# Mutating a minibinder against a Bifidobacterium minor capsid protein

The binder covers a largely hydrophobic surface of the Bifidobacterium minor capsid protein, formed by the N-terminus, a short helix, and neighbouring strands and loops. The binder has 87 residues, and its helix 2 supplies most of the starting contacts.

Target sequence: MSVLSPDLEQWLCDYLRNRIYDVDGLQFDNRKPENYRGDHPLVTIRDDSGAGDGLAQFDRTIGINVYGWTRSRDKPCKDLSRRIQALLTDDAIAFVENSPVIAVDHSQCNGPYVVPENESTAHYYLIIAYSVIGEIQ

Starting binder sequence: DDEEAERILEELQSMSPEELVEFYYDVREEFRELLKSASRFGISSSELRALYREVIFFLFPDRKPPKNPLFYFFLKYLLDHYRRRRQ

This is the structural model for those sequences.
Amino acid sequence: MSVLSPDLEQWLCDYLRNRIYDVDGLQFDNRKPENYRGDHPLVTIRDDSGAGDGLAQFDRTIGINVYGWTRSRDKPCKDLSRRIQALLTDDAIAFVENSPVIAVDHSQCNGPYVVPENESTAHYYLIIAYSVIGEIQ
Amino acid sequence: DDEEAERILEELQSMSPEELVEFYYDVREEFRELLKSASRFGISSSELRALYREVIFFLFPDRKPPKNPLFYFFLKYLLDHYRRRRQ
């Protein structure tokens, strides 16, 4: 019998998928596919871990990459990243059914940042911080 | 009073990690139910949200002293509700 940290990557991907449905071709993943060539908008969500109280509650830092469109015309990518930031930092996320989020740690959230790239695809990065409740096994 | 507060703290400290997870979800669910009827307690929705935040900060990290005079009444209510559901 133990308490596990929650599978935040999957939960957050599903959360966003259910709330952003007006962006053609948008995909969510926990990593950038090796064959990704910027032909559709892509959001990746990575749980970068963090401290926990060791028992029932965990602190987590989440890295969000937003790809899409071109560096020369990156406004849609920037706007998508701003929209994702708003959704993920809304305190209401803690009250969504089955949400593992206890609270948004607003002071530790950062971005969106533009990411310098050699490739033509626009790329923005977000940091989102949460306190999350454990999952009973 | 100080005796009641100490009893509440002893109960919280005796909870296993699994019990704390269960208690958290019960607290969140009860808070949502109470928001539907906050006027019955003579408390505004914003006051109830502030009380909820004090409970959460008290549980997870356990070092912030409460400021609201209704804190221990509210926490005791939540604990009593939790215990009734776990009989």

All structures and binding effects here are model predictions, and experiments might show otherwise. Each step mutates the parent, meaning the best binder so far.

## 1. R28→S

R28→S, compared with the parent, is predicted to reduce affinity sharply. From helix 2, R28 hydrogen-bonds to the backbone of target A94 and S99 and lies against F95. The variant cannot be placed on the target with confidence, plausibly because serine is too short to replace these interactions.

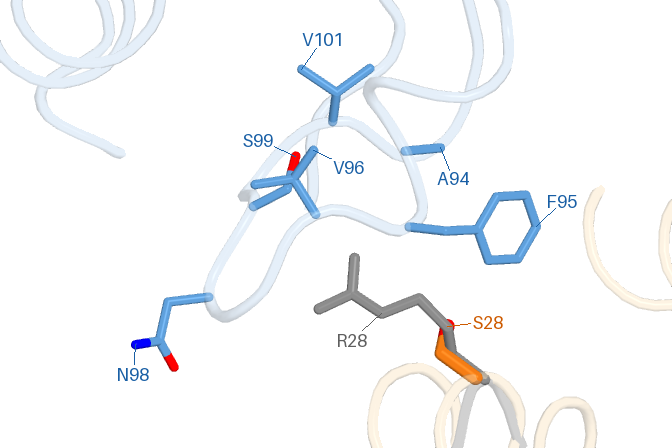
R28→S, laid onto the parent's pose, near target A94, F95 and S99, with the old side chain gray, the new one orange and target residues blue. These views use one predicted model apiece and draw its polar contacts as dashes; the text follows the consensus of the predictions, so the two can differ.

## 2. E18→V and E30→V

When E18→V and E30→V are introduced into helix 2, predicted binding improves. V18 gives up glutamate's backbone hydrogen bond to target S2 and its V3 contact, keeps I136 and gains M1, nonpolar neighbours that may suit valine. Position 30 has no stable target contact in either form. Binder Y52 and I56 also engage target I102. Neither mutation can be credited separately, and both are carried forward.

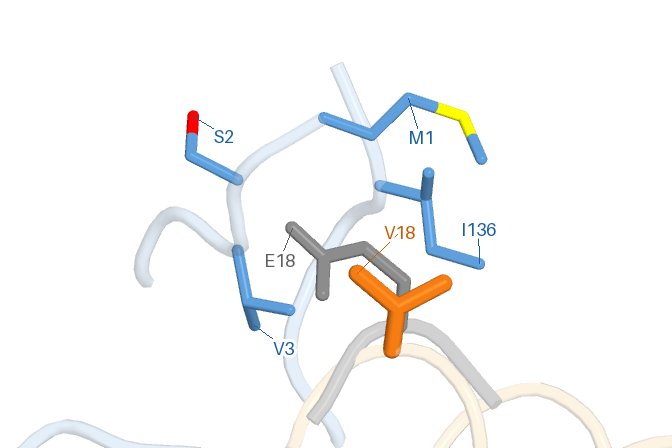
E18→V beside target M1, S2, V3 and I136.

## 3. Y25→F

Introducing Y25→F gives a steep decline in predicted binding. Both rings touch target I133 from helix 2, so the local contacts do not explain the cost of removing the hydroxyl. Elsewhere, binder V21, E22 and F60 lose target G134, I136 and I102, respectively, while binder F57 gains A103 and D105, suggesting a shifted fit.

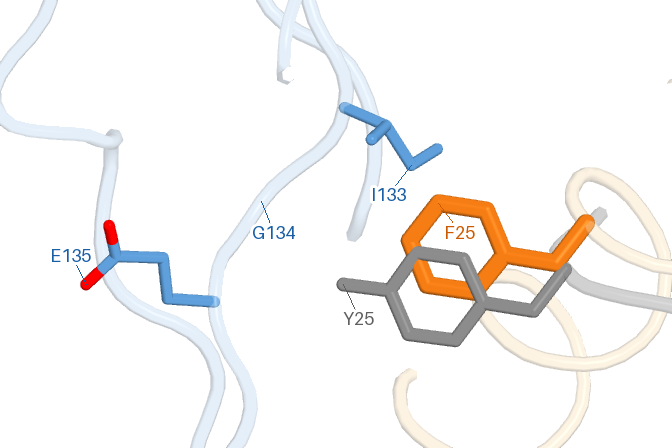
Y25→F beside target I133, G134 and E135.

## 4. P17→L and L35→K

The variant with P17→L and L35→K, both in helix 2, is predicted to bind much more weakly than the parent. L17 keeps target L55 but loses V3, and K35 abandons leucine's contact with target F95. A new salt bridge from binder R49 to target D91 evidently does not compensate. Either mutation could be responsible.

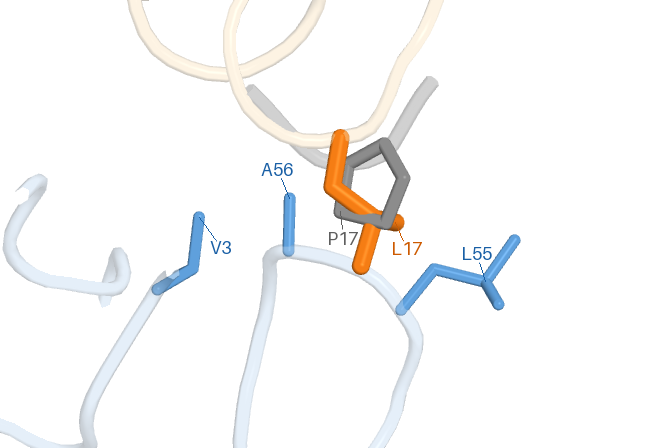
P17→L beside target V3, L55 and A56.

## 5. R32→N

R32→N is expected to lower affinity relative to the parent. R32, in helix 2, hydrogen-bonds to the backbone of target F95, whereas the shorter asparagine only grazes that residue. Binder F31 also loses F95, so arginine's reach may help hold this part of the helix in place.

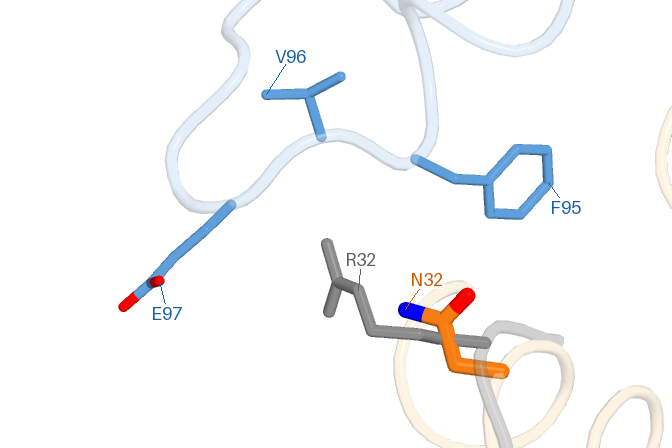
R32→N beside target F95, V96 and E97.

## 6. V18→L and Y52→N

With V18→L and Y52→N in the parent, modelled binding is greatly weakened. L18 retains valine's contacts with target M1 and I136. In helix 3, N52 still touches target F95 but lacks tyrosine's hydrogen bond to the I102 backbone. Binder R28 and R32 lose their bonds to target S99 and F95. This region may have loosened, although the two mutations cannot be separated.

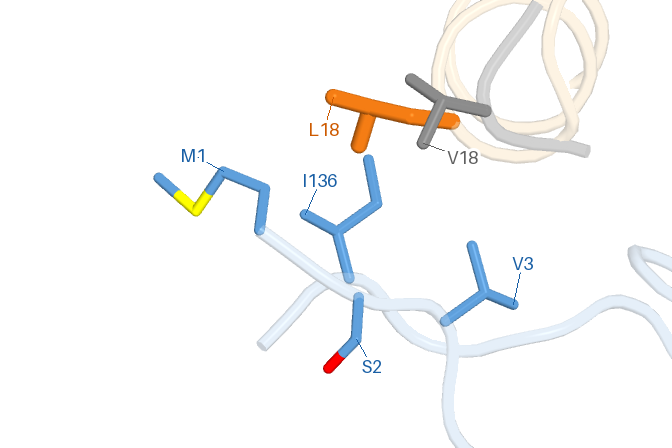
V18→L beside target M1, V3 and I136.

## 7. V18→F and F31→M

Combining V18→F and F31→M produces a large drop in predicted binding. F18 still meets target M1 and I136, and M31, further along helix 2, still meets F95. However, binder V21 loses target A56 and G134, and binder E22 loses I136. The bulkier F18 may displace its neighbours, but M31 could also contribute.

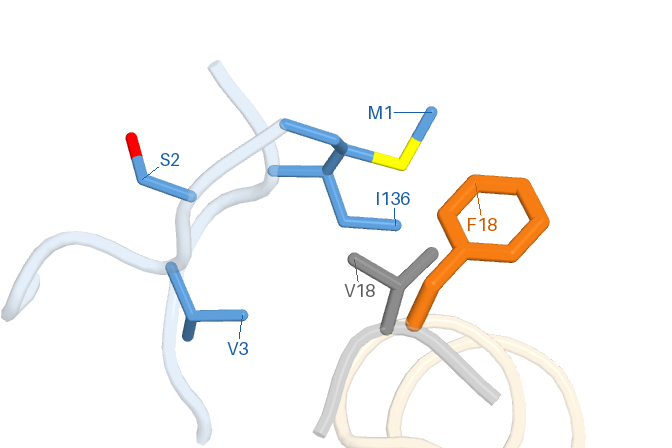
V18→F beside target M1, V3 and I136.

## 8. I56→V

The I56→V variant is predicted to be a stronger binder than the parent. Valine keeps this helix 3 position against target I102, and the adjacent binder F57 gains target A103. Removing a methyl group may let the helix settle closer to the target strand. This variant becomes the parent.

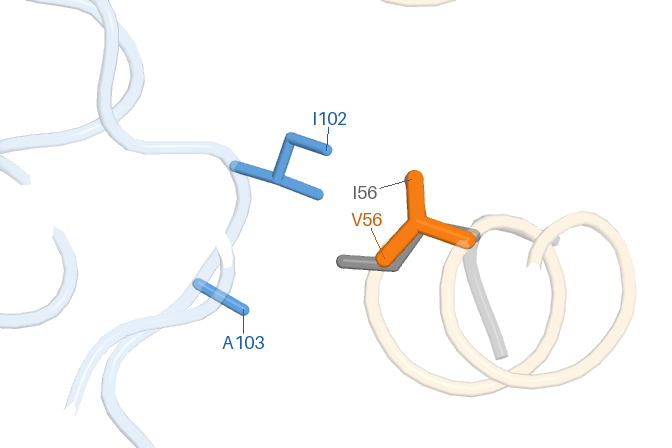
I56→V beside target I102 and A103.

## 9. Y52→H

Y52→H is predicted to leave affinity about level with the parent's. Histidine keeps target F95 but gives up tyrosine's contacts with A94 and I102, including the hydrogen bond. New bonds from binder Y25 and R32 to the backbone of target G134 and V96 may offset this. The bond from Y52 thus appears dispensable, though the parent is retained.

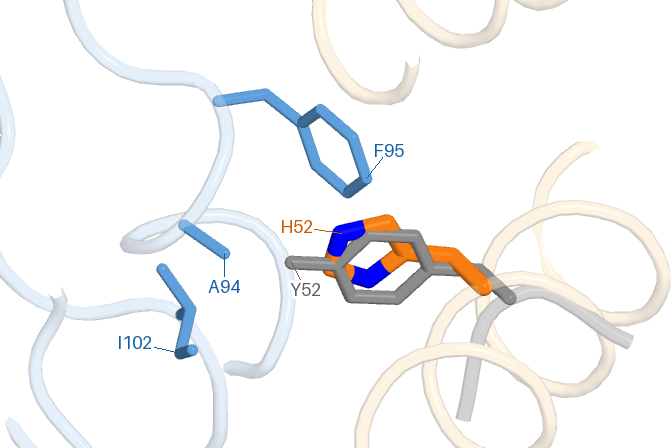
Y52→H beside target A94, F95 and I102.

## 10. F60→I

When F60→I is introduced, computed binding is severely weakened. From the loop after helix 3, F60 spans target Q57, I102 and I133, while isoleucine reaches only Q57. Hydrophobicity alone seems insufficient without the length and flat shape of the phenyl ring.

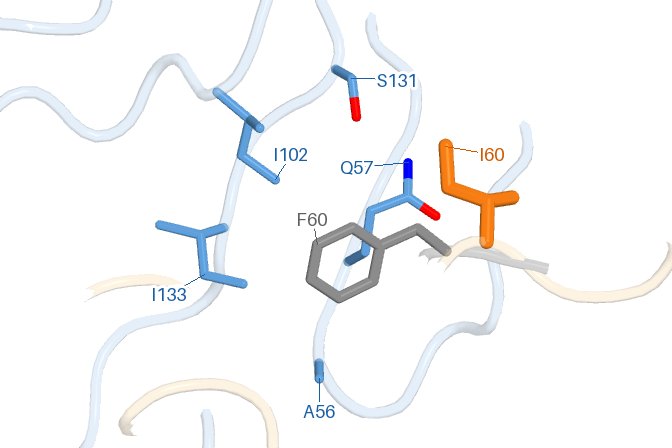
F60→I beside target Q57, I102 and I133.

## 11. Y24→I

Introducing Y24→I yields no appreciable shift in predicted binding. Isoleucine preserves this helix 2 position's contacts with target I102 and I133, suggesting that a nonpolar side chain suffices. Nearby, binder Y25 trades target I133 for a backbone bond to G134, and binder R28 trades F95 for V101 and I102. The mutation is not kept.

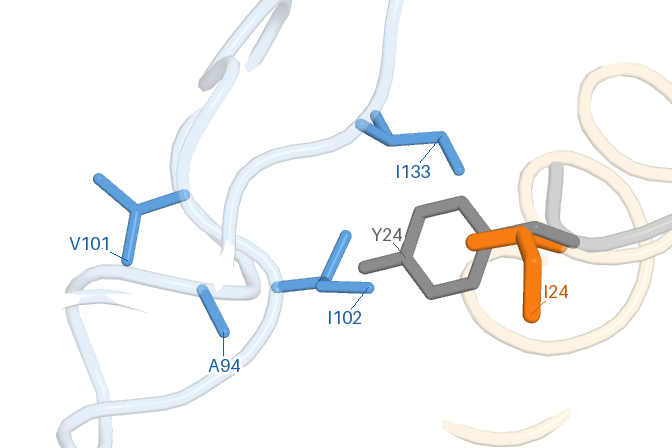
Y24→I beside target V101, I102 and I133.

## 12. Y25→W and F31→R

The variant with Y25→W and F31→R is expected to bind far less well than the parent. W25 keeps target I133 and adds N98, while R31 remains against target F95. Binder R28 loses its F95 contact and S99 bond, and binder R32 loses its F95 bond. A larger ring or an added positive charge could disturb these arginines.

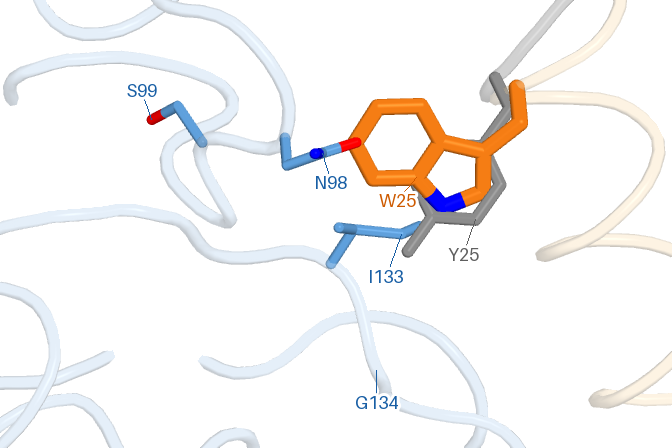
Y25→W beside target N98, S99 and I133.

## 13. L35→N

L35→N is predicted to preserve the parent's affinity. Asparagine loses leucine's contact with target F95, while binder R49 gains target A92. The L35 contact therefore seems peripheral, which casts suspicion on P17→L in step 4, although lysine may behave differently from asparagine. The parent stays.

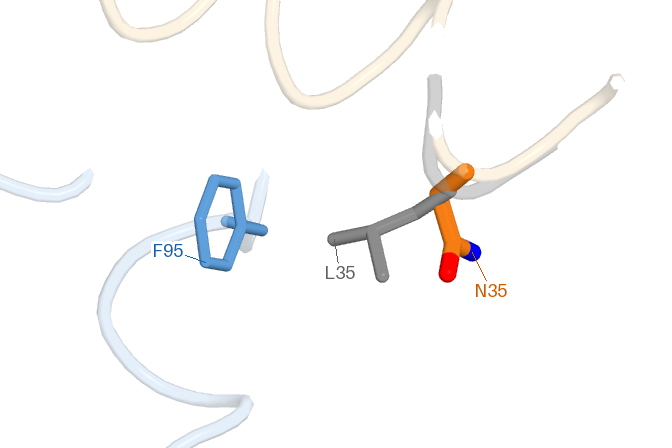
L35→N beside target F95.

## 14. P17→L and R28→Y

When P17→L and R28→Y are introduced together, predicted binding falls substantially. L17 adds target A56 to L55, but binder V18, L20 and V21 lose target I136, A56 and V3, respectively. Y28 keeps target F95 and the A94 backbone bond but lacks the bond to S99. Both ends of the interface are disturbed, so neither mutation alone can be blamed.

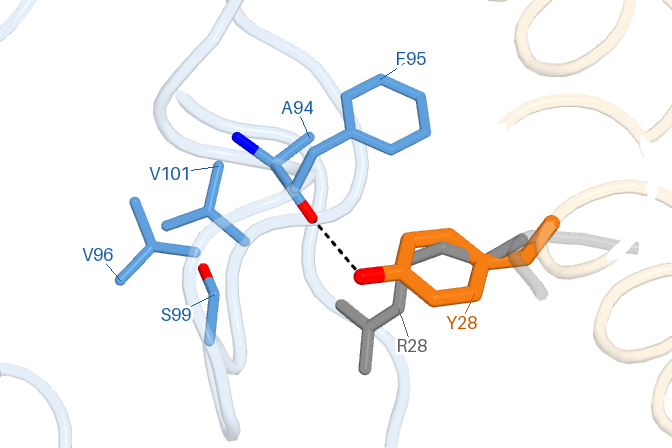
R28→Y beside target A94, F95 and S99.

## 15. E22→R and F60→Y

Pairing E22→R with F60→Y brings a marked decline in modelled binding. R22, in helix 2, touches target I136 as glutamate did. Y60 keeps target Q57 but loses I102 and I133, perhaps because its hydroxyl fits poorly between these nonpolar residues. The charge reversal at position 22 may also contribute.

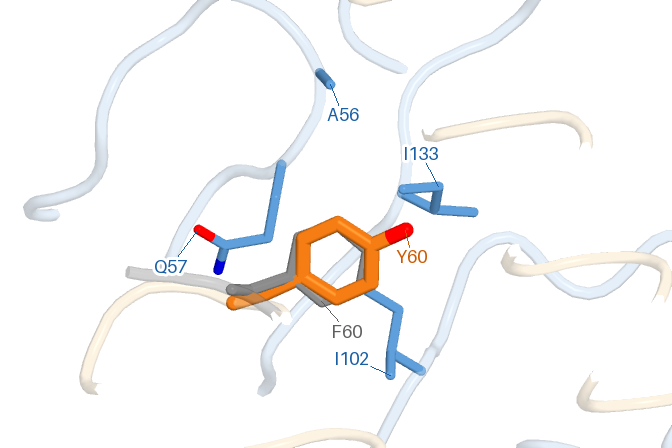
F60→Y beside target Q57, I102 and I133.

## 16. L35→F and F60→L

The variant with L35→F and F60→L is predicted to be a much weaker binder than the parent. F35 maintains the contact with target F95, but L60 retains only target Q57. The same loss of I102 and I133 accompanies F60→I alone, making position 60 the likelier cause.

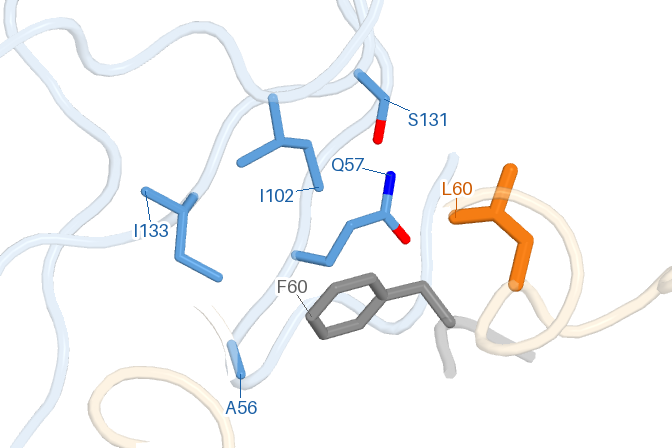
F60→L beside target Q57, I102 and I133.

## What the predictions favor

The best design is the step 8 variant, which carries E18→V, E30→V and I56→V. Its interface is modelled with confidence, and it is predicted to bind better than the starting design.

Final binder sequence: DDEEAERILEELQSMSPVELVEFYYDVREVFRELLKSASRFGISSSELRALYREVVFFLFPDRKPPKNPLFYFFLKYLLDHYRRRRQ

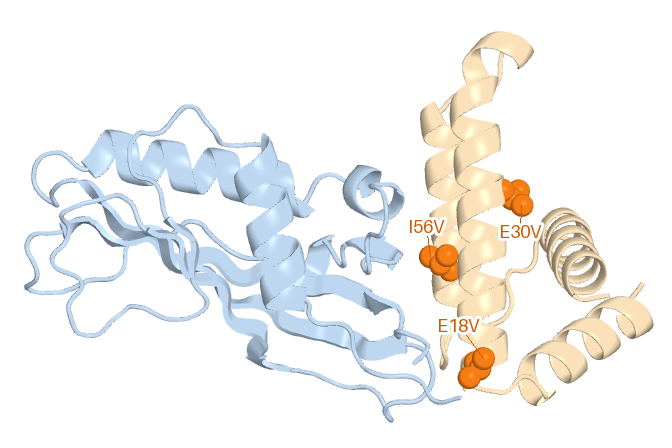
The final complex, with the target pale blue, the binder pale orange and side chains that differ from the start shown as orange spheres.

The predictions favor nonpolar coverage of target F95, I102, I133 and I136, supported by hydrogen bonds to the target backbone around F95. Binder R28 and R32 supply these bonds with long, hydrogen-donating side chains, and shortening either weakens predicted binding. Position 60 favors phenylalanine, the only residue tried there that bridges target I102 and I133. Position 25 favors tyrosine, for reasons the contacts leave unclear.

Compact valine suits binder position 56 against target I102, and probably position 18 against M1 and I136, although the evidence there comes from paired mutations. Positions 24, 35 and 52 are more permissive, accepting isoleucine, asparagine and histidine, respectively. Replacing P17 or F31, or enlarging V18, warrants caution, since each appears only in double mutants with poor predicted binding. The clearest changes to avoid are shortening the two arginines, removing the Y25 hydroxyl and replacing F60.